The target was beta-hydroxyacyl-ACP dehydratase from Actinomycetes.

Target sequence: MTTTTTTTTSYDTPALLNLLPHRPPILMIDRLEVAEDGSSATGYKSIGIDEPCFQETEATGSKAYPHALIVESLGQAAAALWLHREAGSPEAAGTLYFAKAEGVTFLRDVFPGDELVHEIRFDRSIRGTAFMSGRTLLNGEQVTVVESIIAAAR

Starting nanobody, numbered sequentially rather than by an antibody scheme: QVQLQESGGGLVQAGGSLRLSCTASGRSISLYYMGWFRQAPGKEREFVATVTGKLGNTDYADSVKGRFTISRDNAKNTVYLQMNSLKPEDTAVYYCAAASFGRIRSASDVDYWGQGTQVTVSS

The two are predicted to dock like this:
Amino acid sequence: MTTTTTTTTSYDTPALLNLLPHRPPILMIDRLEVAEDGSSATGYKSIGIDEPCFQETEATGSKAYPHALIVESLGQAAAALWLHREAGSPEAAGTLYFAKAEGVTFLRDVFPGDELVHEIRFDRSIRGTAFMSGRTLLNGEQVTVVESIIAAAR
Amino acid sequence: QVQLQESGGGLVQAGGSLRLSCTASGRSISLYYMGWFRQAPGKEREFVATVTGKLGNTDYADSVKGRFTISRDNAKNTVYLQMNSLKPEDTAVYYCAAASFGRIRSASDVDYWGQGTQVTVSS
Repeated sequence: MTTTTTTTTSYDTPALLNLLPHRPPILMIDRLEVAEDGSSATGYKSIGIDEPCFQETEATGSKAYPHALIVESLGQAAAALWLHREAGSPEAAGTLYFAKAEGVTFLRDVFPGDELVHEIRFDRSIRGTAFMSGRTLLNGEQVTVVESIIAAAR
Repeated sequence: QVQLQESGGGLVQAGGSLRLSCTASGRSISLYYMGWFRQAPGKEREFVATVTGKLGNTDYADSVKGRFTISRDNAKNTVYLQMNSLKPEDTAVYYCAAASFGRIRSASDVDYWGQGTQVTVSS
């Protein structure tokens, strides 16, 4: 039976490896769903106890996932959205970099076993520089908000 | 949930000024993107101005740049629209808008609307 077509573009891990330059253990998103019009994306990150950030501090057992890594993971989801939107563009062939995150607020800690959901919205692009907004949810509640994500290819 | 209530609308002569207020209840707006839209008779609701949460960055429709100023007072849970050098074409119902995520550029970005306040500019 044919169903109503609400179409998203799904990136599993192999697809993300083809889209992003990041590689494990530096790749920090597991999958991405991009809205049909490319205006937004949802990225997913399960926090594993075996990640490098926990091995240097393994004795504590209850260590929170570092705030900087939440922002990095969210930034990778934003980069993936931007590269998805630029697929097939000659101007997108340059070196991608995540230039800046501004207006960052951390609302609560997250821990191994948690599944982070990054929501990214594309705002605009000006001269090869993309402006986006993002937030990270845990169980439907905001844990991090990033008002401005700026990405560029150089 | 956020409830938004506009005030400050009224009748003003061309060239005059008016200040709209929008007070939120239910939740703090400190992390919300806030904005103003307007709807003239027979037209679609159009973007007027927006202000971000923590950074306080503003943006305006071209038709109001230089004349309108959006601001916020998080302690009072209130956003303002100062409207100067008013023109008859500014006549509309003005709506306060809030979004919990993402910049406000069009009506589809808005999560919560106020009930609106009438602004009428006589020539």

All structures were computed rather than measured, as was every verdict on whether a replacement strengthened, weakened or maintained binding.

## Step 1: Positions 33 and 101

Y33→G in the binder's CDR1 and F101→Y in CDR3 together ranked worse than the starting design, which remained the baseline. Y33 had rested against target E147 and hydrogen-bonded to its backbone. F101 had covered target strand residues E119, I120, R121, S133, G134 and R135, with its backbone hydrogen-bonded to R121. The variant could not be placed reliably, so either the lost ring or the added hydroxyl might have been responsible.

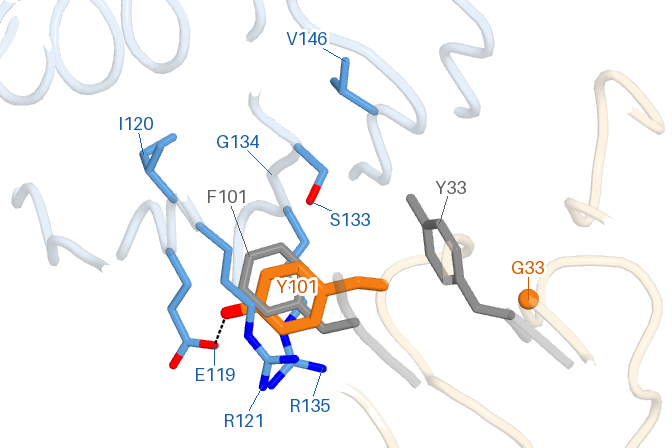
Y33→G and F101→Y, with old side chains gray, new ones orange, and target residues including E119, R121, R135 and V146 blue. Each close-up shows one of several predicted models, with close polar atoms joined by dashes; the description keeps to bonds found in a majority of the models.

## Step 2: Positions 54 and 101

With K54→I in CDR2 and F101→V, the design was predicted to bind far more weakly and was dropped. K54 had touched target G103 and hydrogen-bonded to the backbone of target V104, while its own backbone bonded to E147. No dependable model emerged. Valine plausibly covered too little of the phenylalanine's site, although losing the lysine may also have mattered.

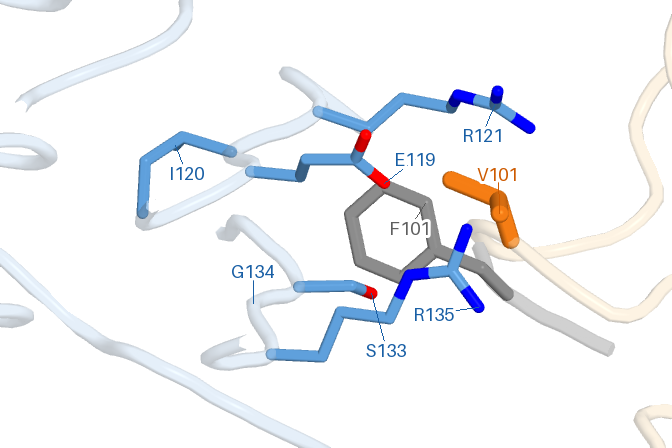
F101→V, overlaid on the earlier design's pose, near target E119, R121, S133 and R135.

## Step 3: Positions 52 and 103

The pair T52→K in CDR2 and R103→L in CDR3 ranked worse, leaving the baseline unchanged. T52 had lain against target E147, and R103 had formed a salt bridge with target D123. Leucine could not supply that charge, and lysine may have been too long for the threonine's place, but the variant's position was too uncertain to test either idea.

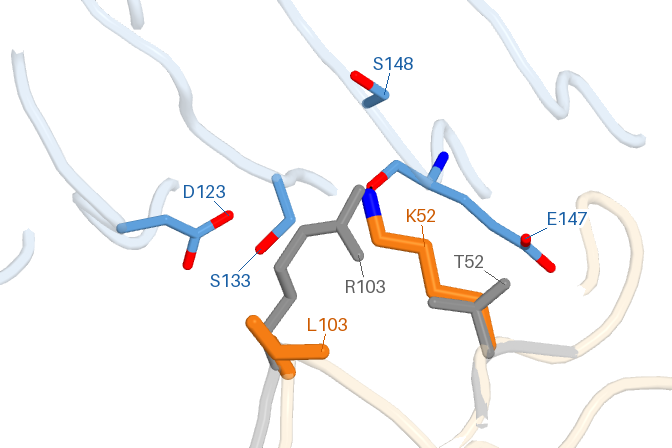
T52→K and R103→L with target D123, S133, E147 and S148.

## Step 4: Positions 33 and 100

Y33→R, combined with S100→Q in CDR3, ranked better and became the baseline. Like the tyrosine, R33 lay against target E147 and hydrogen-bonded to its backbone. S100 had grazed target R135 and Q142, and Q100 grazed only Q142. A positive charge near the glutamate may have helped, but these similar contacts did not reveal which replacement brought the gain.

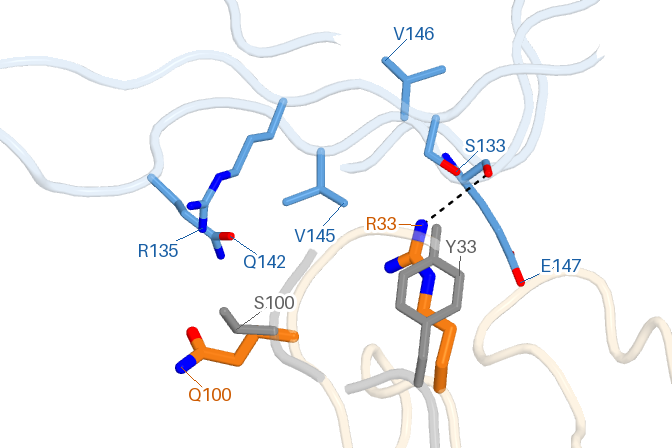
Y33→R and S100→Q near target R135, Q142 and E147.

## Step 5: Position 102

G102→Q in CDR3 left the ranking about the same and was not kept. Glycine had only brushed target R121 and S133, whereas glutamine settled against R121. Elsewhere, binder R33 lost its packing against target E147, so one contact may have offset the other.

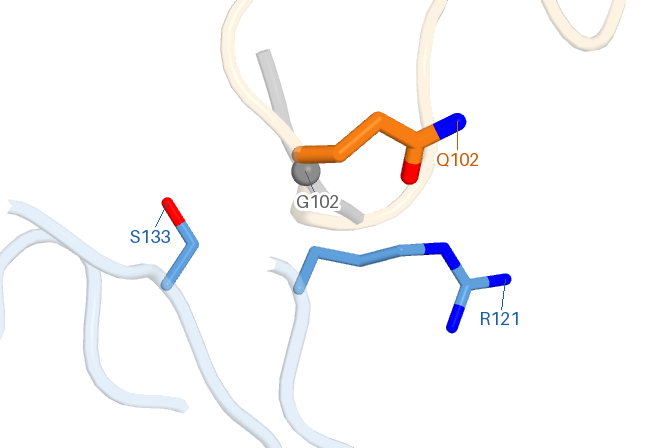
G102→Q beside target R121 and S133.

## Step 6: Positions 31 and 103

L31→T in CDR1 and R103→H gave a design predicted to bind more tightly, and both were carried forward. L31 had touched target T105 and L107; threonine touched T105 and V145. Histidine preserved the contact with target D123 without holding a full positive charge near target R124.

Reduced repulsion was a plausible benefit, though neither replacement was tested alone and other contacts shifted. The backbone of binder G102 gained a hydrogen bond to target S133, binder R105 came near R124, and binder R33 no longer lay against target E147.

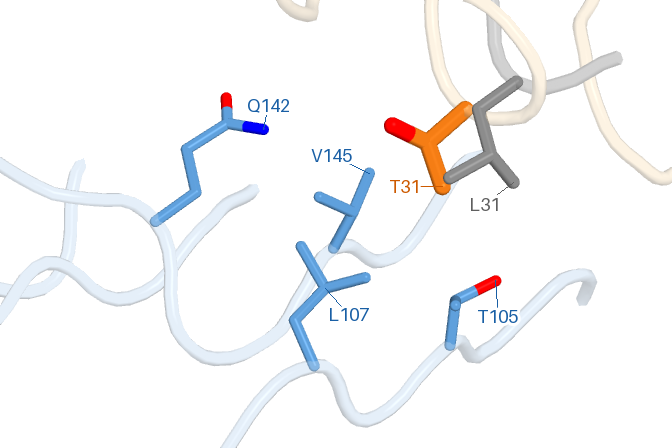
L31→T among target T105, L107, Q142 and V145.

## Step 7: Position 27

After R27→H in CDR1, predicted binding was essentially unchanged, and the baseline kept its arginine. R27 had formed a salt bridge with target E141, while histidine found no lasting partner. The bridge apparently contributed little, as often happens when water competes for both charges.

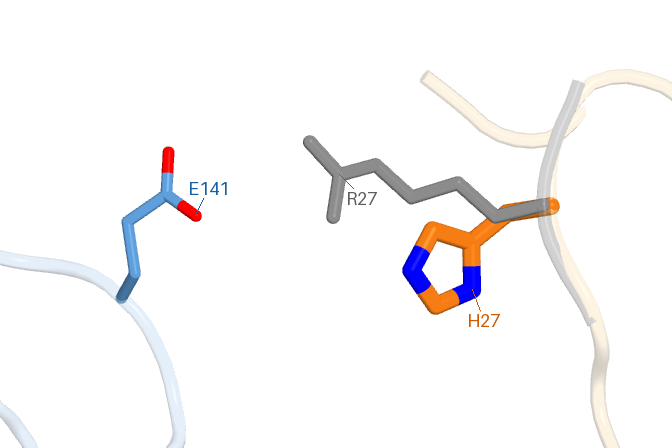
R27→H with target E141.

## Step 8: Positions 31 and 105

T31→S together with R105→E in CDR3 ranked far worse and was discarded. Serine, a methyl group smaller, kept target T105 but lost V145. R105 had formed a salt bridge with target D123 despite the nearby R124; glutamate made no stable contact. The backbone hydrogen bonds from binder F101 and G102 to target R121 and S133 also disappeared. Charge reversal near D123 may have unsettled CDR3, although the serine's share could not be separated.

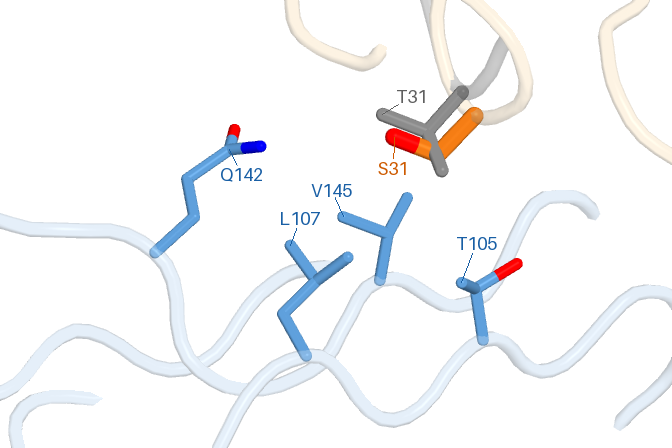
T31→S near target T105, L107 and V145.

## Step 9: Position 101

The single replacement F101→Q was predicted to weaken binding and was not retained. Glutamine still touched target R121 and G134 and hydrogen-bonded to the backbone of E119, while binder R33 regained its packing against target E147. However, the ring's packing against E119, S133 and R135 was gone, as was the backbone bond to R121. A new polar bond seemed a poor substitute for broad aromatic coverage.

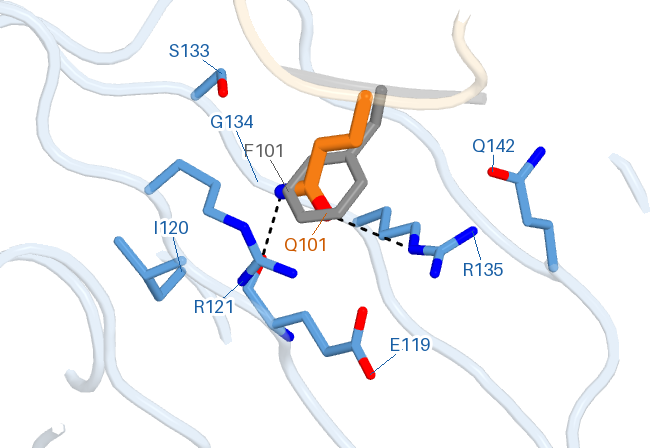
F101→Q with target E119, R121, S133, G134 and R135.

## Step 10: Positions 53 and 101

A design carrying G53→R in CDR2 and F101→S ranked far worse, so the baseline stood. G53 had hydrogen-bonded through its backbone to target E147, and F101 had spanned the patch around target G134. The new contacts could not be modelled reliably. Serine probably left much of that patch bare, and the bulky arginine may have added to the cost.

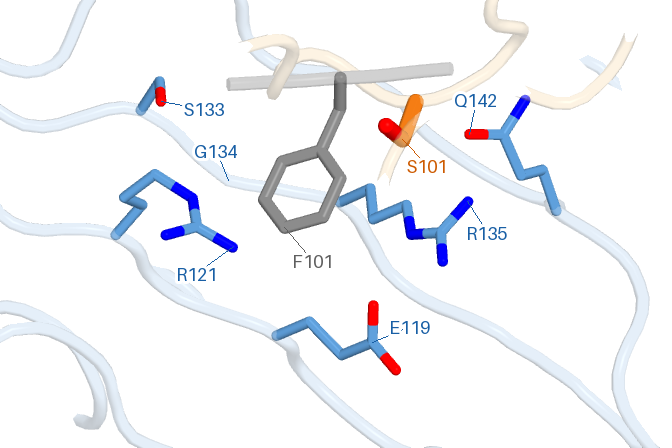
F101→S near target E119, R121, G134 and R135.

## Step 11: Positions 54 and 102

K54→H with G102→S was predicted to bind far more weakly and was set aside. Histidine retained the backbone bond to target E147 but lost the lysine's contacts with G103 and V104. S102 lost the glycine's bond to target S133 and merely skimmed R121.

Binder T52, F101 and R105 also lost their polar links to target E147, R121 and D123, respectively. New contacts from binder Q100 to target Q142 and from H103 to D123 apparently could not offset a disturbance of both loops.

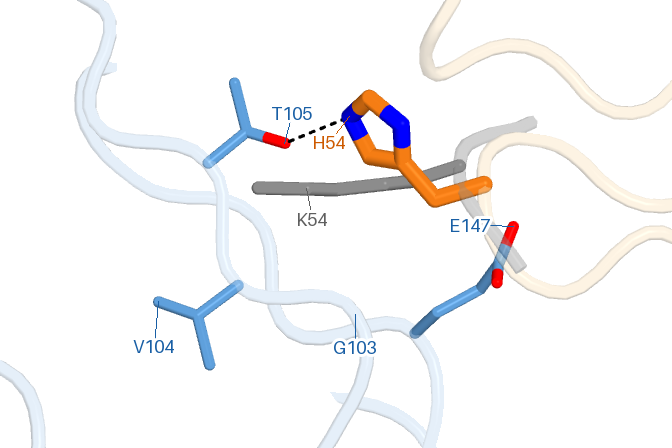
K54→H beside target G103, V104, T105 and E147.

## Step 12: Positions 53 and 54

The adjacent replacements G53→R and K54→E ranked far worse, and neither was kept. Both original residues had directed backbone hydrogen bonds to target E147, and K54 had also engaged target G103 and V104. Without a trustworthy model, crowding by the arginine and repulsion between the new glutamate and E147 both remained conjectures.

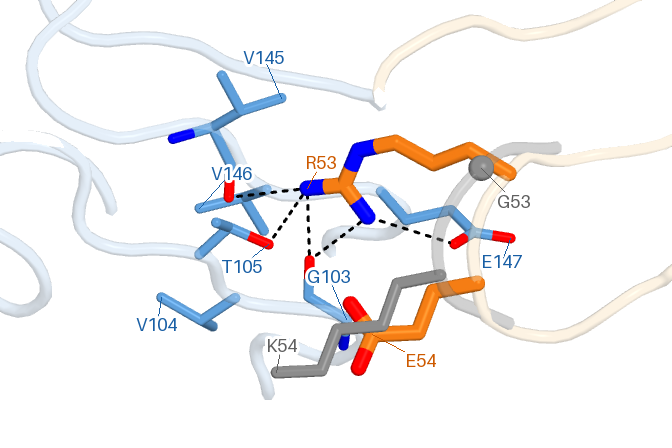
G53→R and K54→E near target G103, V104, V145 and E147.

## Step 13: Positions 52 and 101

For T52→V with F101→N, the prediction was much weaker binding, and the baseline held. Valine lacked the hydroxyl of T52, which had hydrogen-bonded to target E147. Asparagine offered much less surface than the ring that had reached across target R121 and R135. The variant's placement was unresolved, but a cost for losing the ring agreed with step 9.

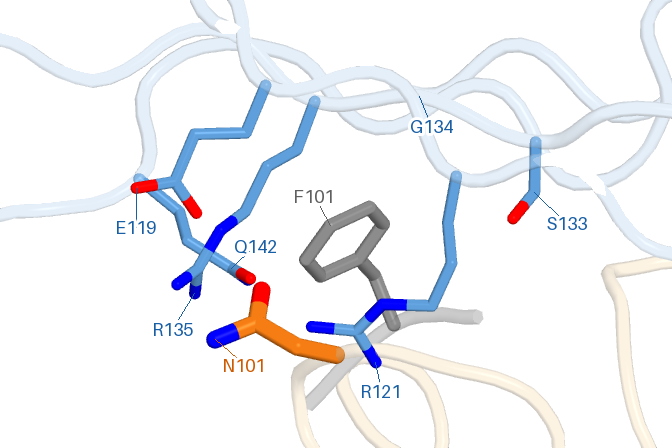
F101→N, superimposed on the earlier design's pose, with target E119, R121, S133 and R135.

## Step 14: Position 53

G53→D ranked about level with the baseline and was not adopted. The backbone hydrogen bond to target E147 survived, although aspartate brought a like charge close to it and binder G102 lost its bond to target S133. Glycine was thus not essential here, perhaps because the useful contact belonged to the main chain.

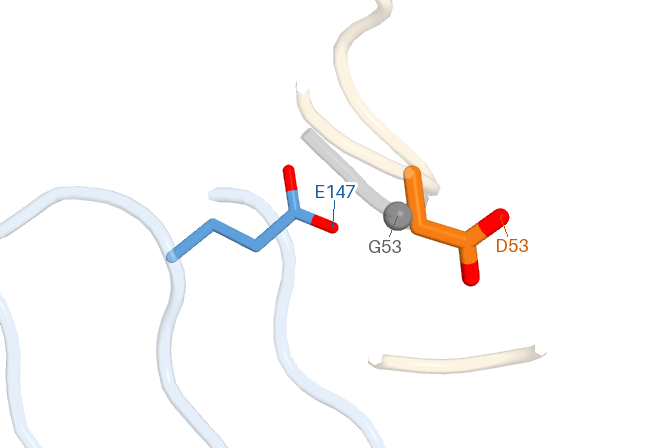
G53→D next to target E147.

## Step 15: Position 33

R33→V was predicted to bind more tightly and became the baseline. Arginine had hydrogen-bonded to the backbone of target E147, whereas valine made no persistent target contact, and binder T52 lost its bond to E147 as well. The contacts did not explain the gain. A compact, branched side chain may have supported the binder's own loops better.

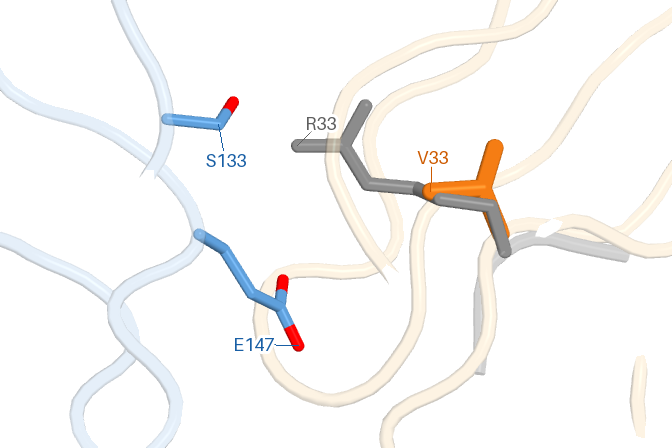
R33→V with target S133 and E147.

## Step 16: Positions 55 and 105

L55→S in CDR2, paired with R105→P, ranked worse and was not carried forward. Leucine had lain across target E102, G103 and E147. Serine kept the backbone bond to E147 and added another hydrogen bond to it, but gave up that packing. Proline lost the arginine's salt bridge to target D123 and made no lasting contact. Either loss could have accounted for the decline.

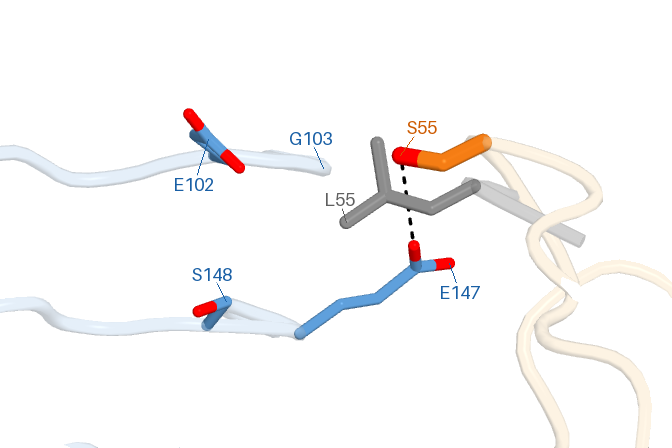
L55→S near target E102, G103, E147 and S148.

## The resulting design

The best design came from step 15 and ranked far better than the start. It carried L31→T, Y33→V (by way of arginine), S100→Q and R103→H, and its interface was predicted with confidence.

Final sequence: QVQLQESGGGLVQAGGSLRLSCTASGRSISTYVMGWFRQAPGKEREFVATVTGKLGNTDYADSVKGRFTISRDNAKNTVYLQMNSLKPEDTAVYYCAAAQFGHIRSASDVDYWGQGTQVTVSS

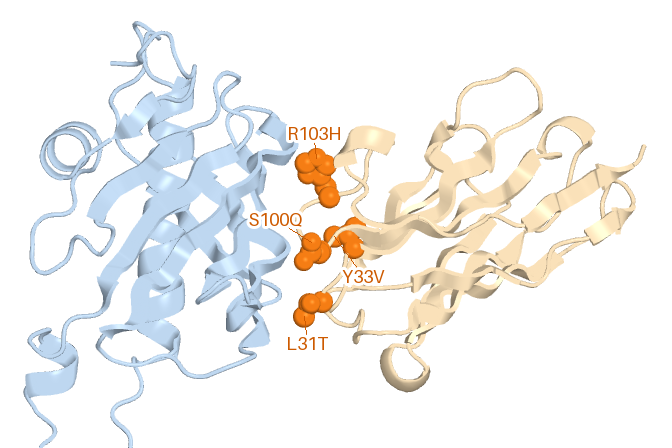
The final complex, with the target pale blue, the binder pale orange, and side chains that differ from the start as orange spheres.

The predictions favored a binder that held the target's strands mainly through CDR2 and CDR3. In CDR2, the backbone of residues 53 to 55 hydrogen-bonded to target E147, with lysine at 54 and leucine at 55 lying against the surface around target G103. In CDR3, phenylalanine at 101 covered a broad patch including target R121 and R135, while H103 and a positive residue, R105, engaged target D123. Binder T31 added contacts with target T105 and V145, and Q100 hydrogen-bonded to R135. At binder position 33, valine was preferred to arginine despite making no lasting contact, while histidine at 27 and aspartate at 53 were tolerated.

The clearest thing to avoid was replacing F101: every design that did so ranked worse, although only glutamine was tested alone. Paired replacements also argued, less directly, against removing K54, shrinking L55, placing arginine at 53, or removing or reversing the positive charge at 105.